Reading the interface of a minibinder for CoA pyrophosphatase

The starting design is a helical minibinder of 72 residues that lays its first helix against a bacterial CoA pyrophosphatase, with its second helix making further contacts. All structures and binding effects described here are inferred by computation, not observed in experiments.

Target sequence: MDDPWSPARLLPEPPPDNGAQQAAVLAPLYEDGDDLRLVLIRRPLHMPTHGGDIAFPGGKPQPGERPLDTALREAREEVGIEPAKVEVLGYLPAIHTVSYPRLVVPVVGRLPGVPSLRPDPNEVDRIHTPTIGFLLDETRWRTESWKGHQVFVFDLDGDTLWGATARMVRRLIGLESYR

Starting binder sequence: MPLEDFIKYLQLRLIAKTDPADFTLAQLEREIRRVEDLLRELANDPGAVAKRARMRRYLRRLRAAYRRKAGQ

This is the structural model for those sequences.
């Protein structure tokens, strides 16, 4: 019997480099009162791919970068998160995107307080900071069919959280097992 | 607070506000499995007696809602 539900148990190390092209993202968390908030961004609508998608800050590696290096660099560039202020908590397992066969390595990091985010308008046209409590409510999640795959969908204040990002969120907050 | 413990705290807080009748069958199945996992992880925590009791009561409510929606 597979146990599909476990609270997020972060891995101490990223997956080994298996030669596949890999991206990395930072899942930034911070305390706000008696809840946690998660930083998500919306990609500008004009982008040739992923326009309007909700994502974590992140992108493709530069030569010689490890997943942590990529995640921190992209987060600084895209939303102004300073790498030195990020407490790296660990990793989620790498995940394939639904629409393109690319592995994404999620790095989970804790910020020291409410961040002063500075979005780069070339990469980000909206920032969302939902509470984990808001994201935990299973009545707000639905499943839809996408090209023969069942995907989770969440209405994030008029934007749609779905695909690989939605799976990362669900794994992070304990709504989906990854063992 | 470690992240894992904070997430567990938030899950328990949400339970206090949740009516299982509002879930679909698919949502109930997922929520039941989630609560079973939380109880497994709390089983050996001597400081979690009250939390386990709340989670067991919630699990009974979820299972009852599941049976009603499944036609039992």
């Amino acid at each position: 019997m597979d146990d599909p539900w476990s609270p997020a148990r972060l891995l101490p190390e990223p997956p080994p480099d298996n030669g596949a092209q890999q991206a990395a993202v930072l899942a930034p968390l911070y305390e706000d009162g008696d809840d946690l908030r998660l930083v998500l961004i919306r990609r500008p609508l004009h982008m040739p791919t992923h326009g309007g998608d909700i994502a974590f800050p992140g992108g493709k590696p530069q030569p010689g970068e490890r997943p942590l290096d990529t995640a921190l660099r992209e987060a600084r560039e895209e939303v102004g998160i300073e790498p030195a202020k990020v407490e790296v908590l660990g990793y989620l397992p790498a995940i394939h995107t639904v629409s393109y066969p690319r592995l994404v390595v999620p790095v989970v990091g804790r910020l020291p307080g409410v961040p002063s985010l500075r979005p780069d308008p070339n990469e980000v046209d909206r920032i969302h900071t939902p509470t984990i409590g808001f994201l935990l409510d299973e009545t707000r999640w639905r499943t839809e069919s996408w090209k023969g795959h069942q995907v989770f969908v969440f209405d994030l204040d008029g934007d749609t959280l779905w695909g690989a990002t939605a799976r990362m969120v669900r794994r992070l907050i304990g709504l989906e097992s990854y063992r | 607070m470690p992240l894992e413990d904070f997430i567990k705290y938030l899950q328990l807080r949400l339970i206090a506000k949740t009516d299982p009748a509002d879930f679909t069958l698919a949502q109930l199945e997922r929520e039941i499995r989630r609560v079973e996992d939380l109880l497994r992880e709390l089983a050996n925590d001597p400081g979690a007696v009250a939390k386990r009791a709340r989670m067991r009561r919630y699990l009974r409510r979820l299972r009852a809602a599941y049976r009603r929606k499944a036609g039992q």

Along the binder's first helix, Leu3 rests on target Leu29 and Leu89, Phe6 and Leu10 meet target Leu36 and its neighbors, and Arg13 forms salt bridges with target Asp34 and Asp35. From the second helix, binder Arg34 and Asp37 lie against target Trp5. Each variant is made from the current lead, the best design so far, beginning with this one.

What happens when K8L puts leucine in the first helix?

Prediction: The edit is computed to be unfavorable. Binder Lys8 lies against target Pro7, but the leucine variant cannot be placed reliably. Lysine may suit this spot because it offers proline a hydrocarbon stem while keeping a charged tip in water.

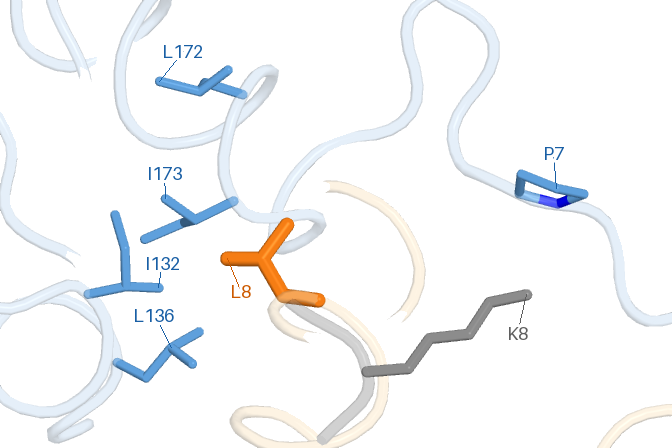
K8L near target Pro7 and Ile173, with the old side chain gray, the new one orange and target residues blue. These views use one predicted model apiece and draw its polar contacts as dashes; some don't hold up in repeat predictions, and the text doesn't count them.

How do F6R and R40A fare together?

Prediction: The pair is predicted to be harmful. Binder Phe6 covers target Glu31, Asp34, Asp35 and Leu36, while binder Arg40 has no steady partner. No dependable binding arrangement emerges. Losing the aromatic ring is a plausible cause, though neither edit is isolated.

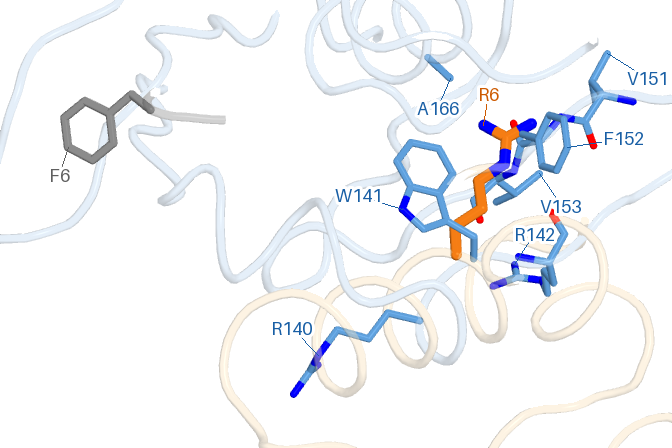
F6R, laid onto the earlier pose, with target Arg140, Trp141 and Phe152.

What if L3I accompanies K8L?

Prediction: This is predicted to be damaging. Binder Leu3 normally meets target Leu29 and Leu89, but the variant's placement is uncertain. Since K8L is unfavorable alone, this says little about isoleucine.

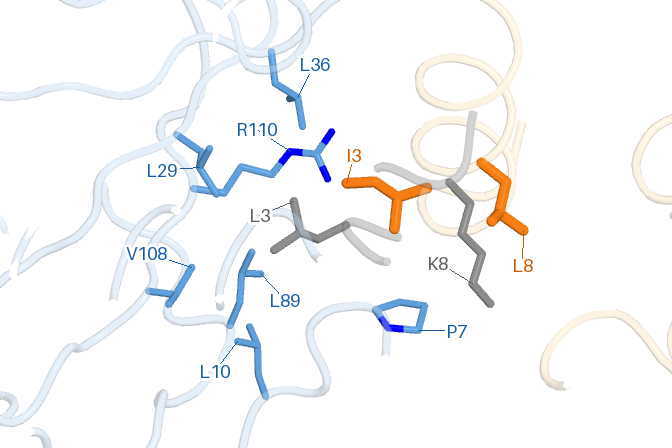
L3I and K8L, laid onto the earlier pose, with target Pro7, Leu29 and Leu89.

What follows from replacing two acids, through E4T and D37V?

Prediction: The result is computed to be unfavorable. Binder Glu4 only grazes target Pro7, Ala8 and Arg9, and binder Asp37 touches target Trp5. The variant has no trustworthy pose. Both new side chains branch near the backbone, which might weaken their helices.

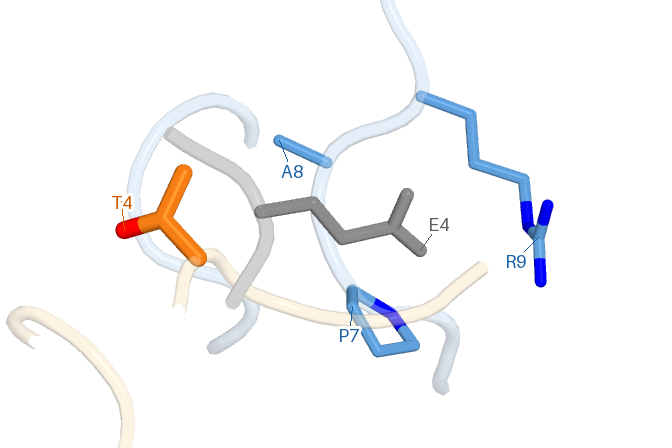
E4T, laid onto the earlier pose, with target Pro7, Ala8 and Arg9.

What does E31Y do in the second helix?

Prediction: It is predicted to be highly advantageous and becomes the current lead. Binder Glu31 brushes target Glu138, whereas Tyr31 has no steady contact. The binder shifts, bringing its Tyr9 and Lys51 to target Asp34 while giving up contacts with target Asp35, Glu138 and Thr139. Removing an acid near another acid may permit this rearrangement, so the benefit appears indirect.

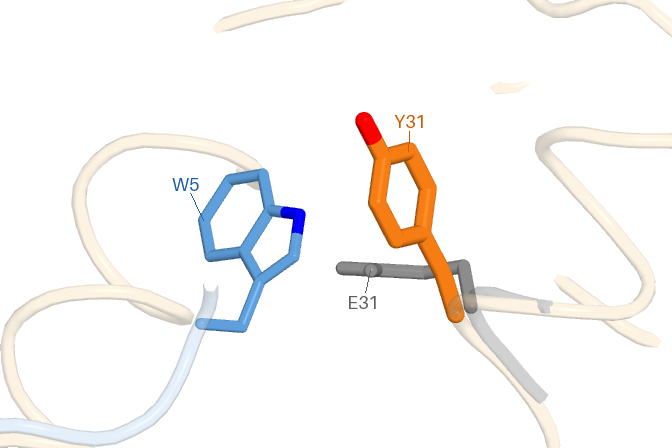
E31Y, with the old binder laid onto the new pose and target Trp5 shown.

How does the design respond to R13E with Y31F?

Prediction: These edits are predicted to be severely damaging. Binder Glu13 loses arginine's salt bridge to target Asp34, and binder Tyr9 leaves that residue too. Binder Phe31 only skims target Met1. Repulsion between acids is a likely explanation, although the missing tyrosine hydroxyl could contribute.

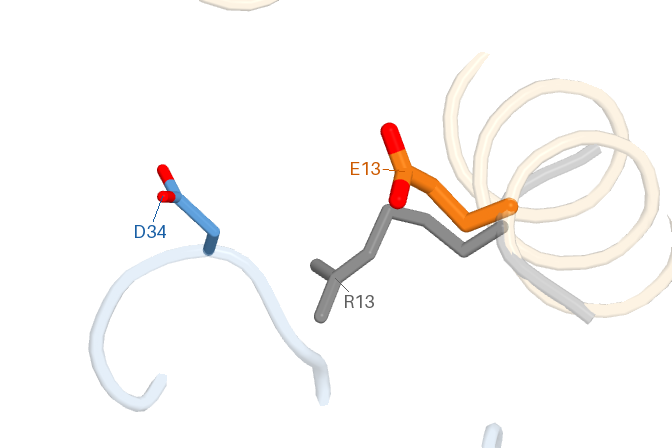
R13E with target Asp34.

What about E4D together with L10Y?

Prediction: The combination is computed to be strongly unfavorable. In the current lead, binder Glu4 touches target Pro7, and binder Leu10 nestles among target Asp35, Leu36 and Ile132. Tyrosine may be too bulky there, but with two edits and no reliable pose, the cause stays open.

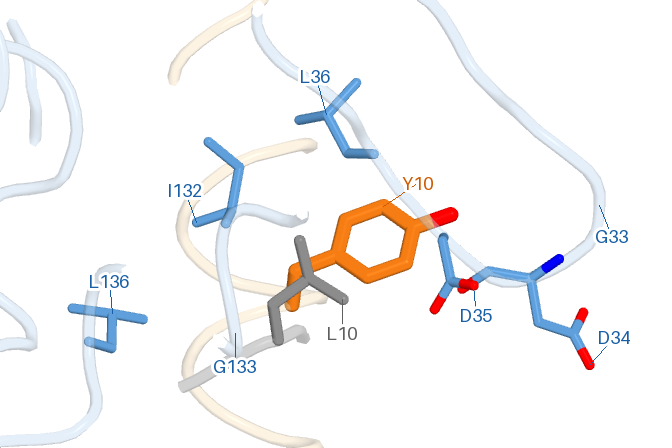
L10Y with target Asp35, Leu36 and Ile132.

Does K51R, in the third helix, change anything?

Prediction: It is predicted to be tolerated, with about the same standing, and is not carried forward. Binder Arg51 keeps lysine's salt bridge to target Asp34 and adds one to target Glu31. An extra charge pair may earn little where water competes for both partners.

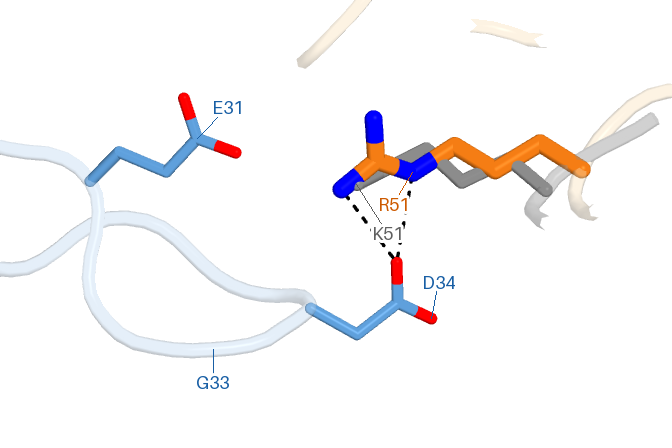
K51R with target Glu31 and Asp34.

What comes of combining M1I and R13K?

Prediction: Together they are predicted to be helpful, and both enter the current lead. Binder Ile1 retains methionine's backbone hydrogen bond to target Arg110. Binder Lys13 keeps the salt bridge to target Asp34 and adds a hydrogen bond to its backbone. That bond may help, but the credit cannot be divided between the edits.

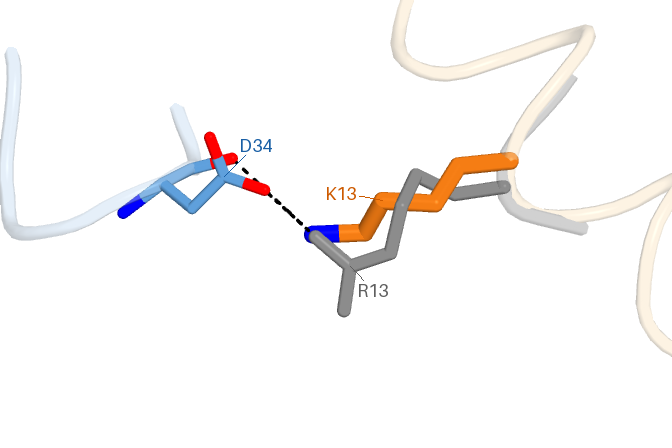
R13K with target Asp34.

How does L14Q fare in the first helix?

Prediction: The edit is predicted to be harmless, without a clear gain, so the current lead stands. Binder Gln14 lies against target Leu136 as leucine does, though binder Lys13 loses its bond to the target backbone. This contact apparently does not require a wholly nonpolar side chain.

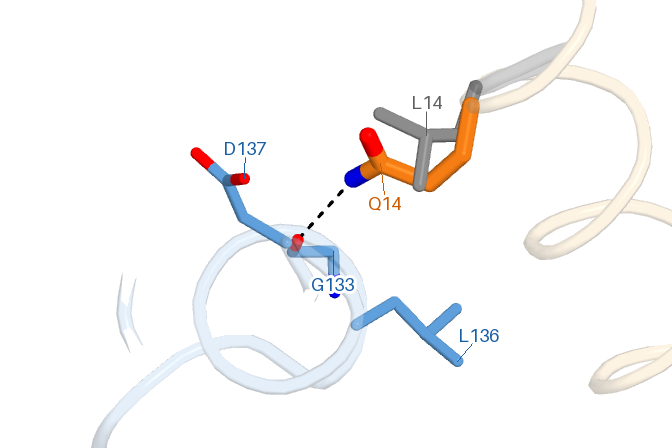
L14Q with target Gly133, Leu136 and Asp137.

What if L3F and F6M move the aromatic ring along the helix?

Prediction: This variant is computed to be unfavorable. Binder Phe3 adds target Leu10, Leu36 and Leu172 to leucine's partners, while binder Met6 loses the ring's contacts with target Glu31 and Asp34. Binder Glu4 gains a hydrogen bond to the target backbone, but binder Gln11 and Lys13 each lose one. Broader packing in one place may come at the expense of fit elsewhere.

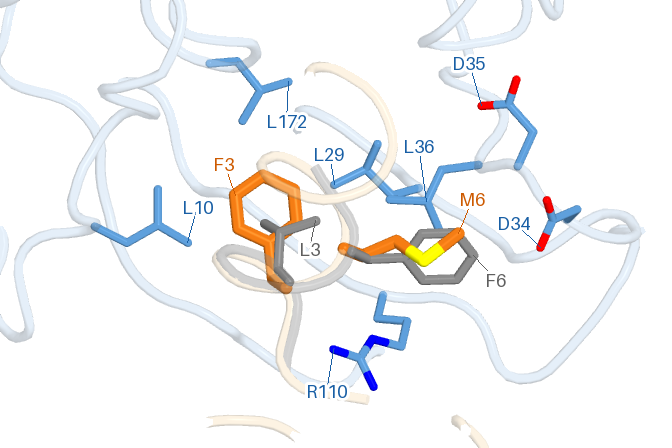
L3F and F6M with target Leu10, Leu29, Leu36 and Leu172.

How do P2E and F6R affect the design?

Prediction: They are predicted to be very harmful. Binder Arg6 forms a salt bridge with target Glu31 and still touches target Leu36, while binder Glu2 loses proline's faint contact with target Arg110. The binder moves, breaking its Ile1 bond to target Arg110 and its Lys51 bridge to target Asp34. The new pairing seemingly cannot offset the displacement.

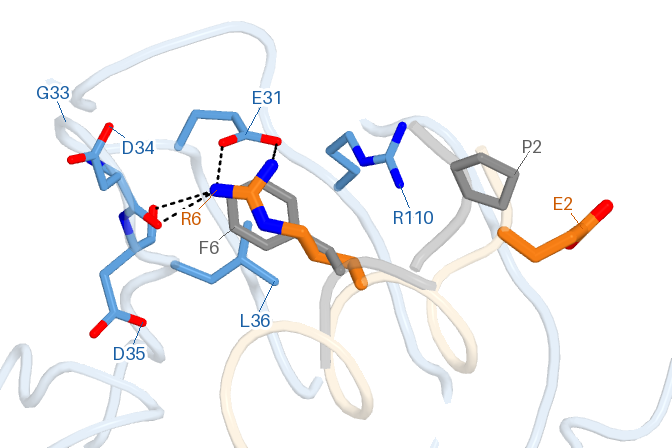
F6R and P2E with target Glu31, Asp35, Leu36 and Arg110.

What does R34V do in the second helix?

Prediction: Valine is predicted to be damaging. It still touches target Trp5, as arginine does, while binder Lys13 loses its bond to the target backbone. A long arginine may cover the tryptophan ring better, but the contacts do not clearly explain the difference.

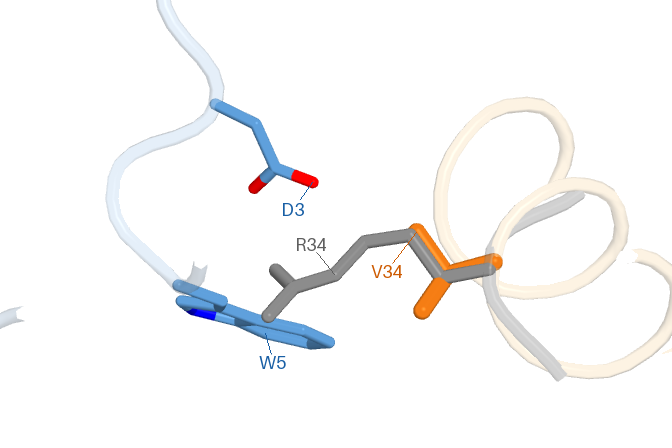
R34V with target Asp3 and Trp5.

What happens with L3Q and K13I?

Prediction: The pair is computed to be highly unfavorable, and no convincing pose is found. Binder position 3 turns polar where it faced target Leu29 and Leu89, and position 13 loses the charge that paired with target Asp34. Either mismatch could be responsible.

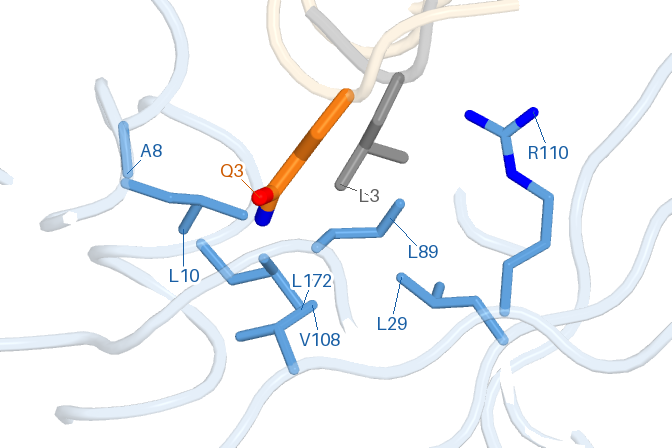
L3Q, laid onto the earlier pose, with target Leu29, Leu89 and Val108.

What if D5S accompanies L14Q?

Prediction: This combination is predicted to be advantageous, and both edits join the current lead. Binder Gln14 keeps target Leu136 and also reaches target Tyr178, while binder Lys13 again loses its bond to the target backbone. Binder position 5 has no steady contact before or after. Because L14Q alone changes little, serine seems to matter, by itself or with glutamine, though the contacts do not show how.

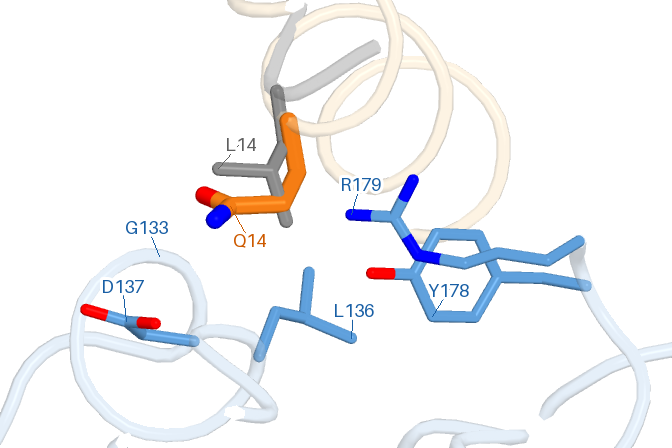
L14Q with target Leu136 and Tyr178.

How does L10N affect the first helix's fit?

Prediction: Asparagine is predicted to be severely harmful. It keeps target Ile132 but loses leucine's packing against target Asp35 and Leu36. A new salt bridge from binder Lys13 to target Asp35 does not compensate, suggesting that this site needs a well-fitted nonpolar side chain.

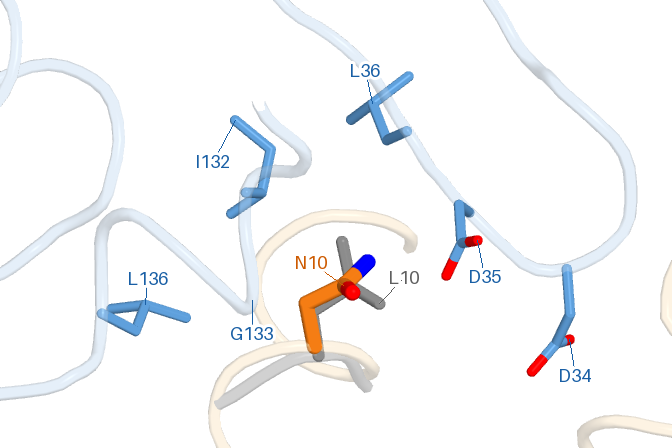
L10N with target Asp35, Leu36 and Ile132.

What results from Y31L with R34K?

Prediction: The variant is computed to be unfavorable. In the current lead, binder Tyr31 rests on target Arg179, and binder Arg34 touches target Trp5 while bonding to the backbone of target Tyr178. Binder Leu31 has no steady partner, and Lys34 pairs with target Asp3 instead. Releasing the tryptophan and the target's tail may explain the decline.

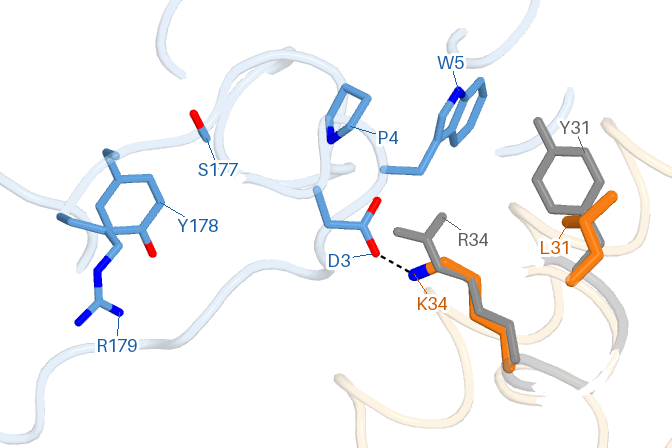
R34K and Y31L with target Asp3, Trp5, Tyr178 and Arg179.

The best design overall carries M1I, D5S, R13K, L14Q and E31Y. It is computed to be far more favorable than the start, with a confidently modelled interface.

Final binder sequence: IPLESFIKYLQLKQIAKTDPADFTLAQLERYIRRVEDLLRELANDPGAVAKRARMRRYLRRLRAAYRRKAGQ

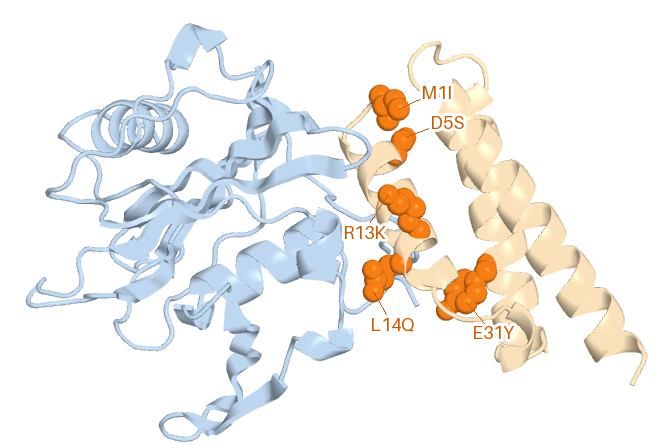
The final complex, with the target pale blue, the binder pale orange and side chains that differ from the start as orange spheres.

For this target, the predictions favor a first helix with closely fitted nonpolar side chains: binder Leu3 against target Leu29 and Leu89, binder Phe6 across target Leu36 and the adjoining acids, and binder Leu10 between target Leu36 and Ile132. The evidence is most direct for position 10, since the other two change only alongside further edits. They also favor a positive charge at binder position 13, which joins binder Tyr9 and Lys51 around target Asp34.

Elsewhere, the predictions favor long, basic side chains at binder positions 8 and 34, with lysine beside target Pro7 and arginine beside target Trp5. They prefer tyrosine to glutamate at binder position 31, and favor serine at 5 together with glutamine at 14. They argue against polar residues at binder positions 3 and 10, arginine at 6, extra bulk at 10 and loss of the positive charge at 13. Even a new salt bridge brings no predicted gain here when it comes at the cost of the central packing.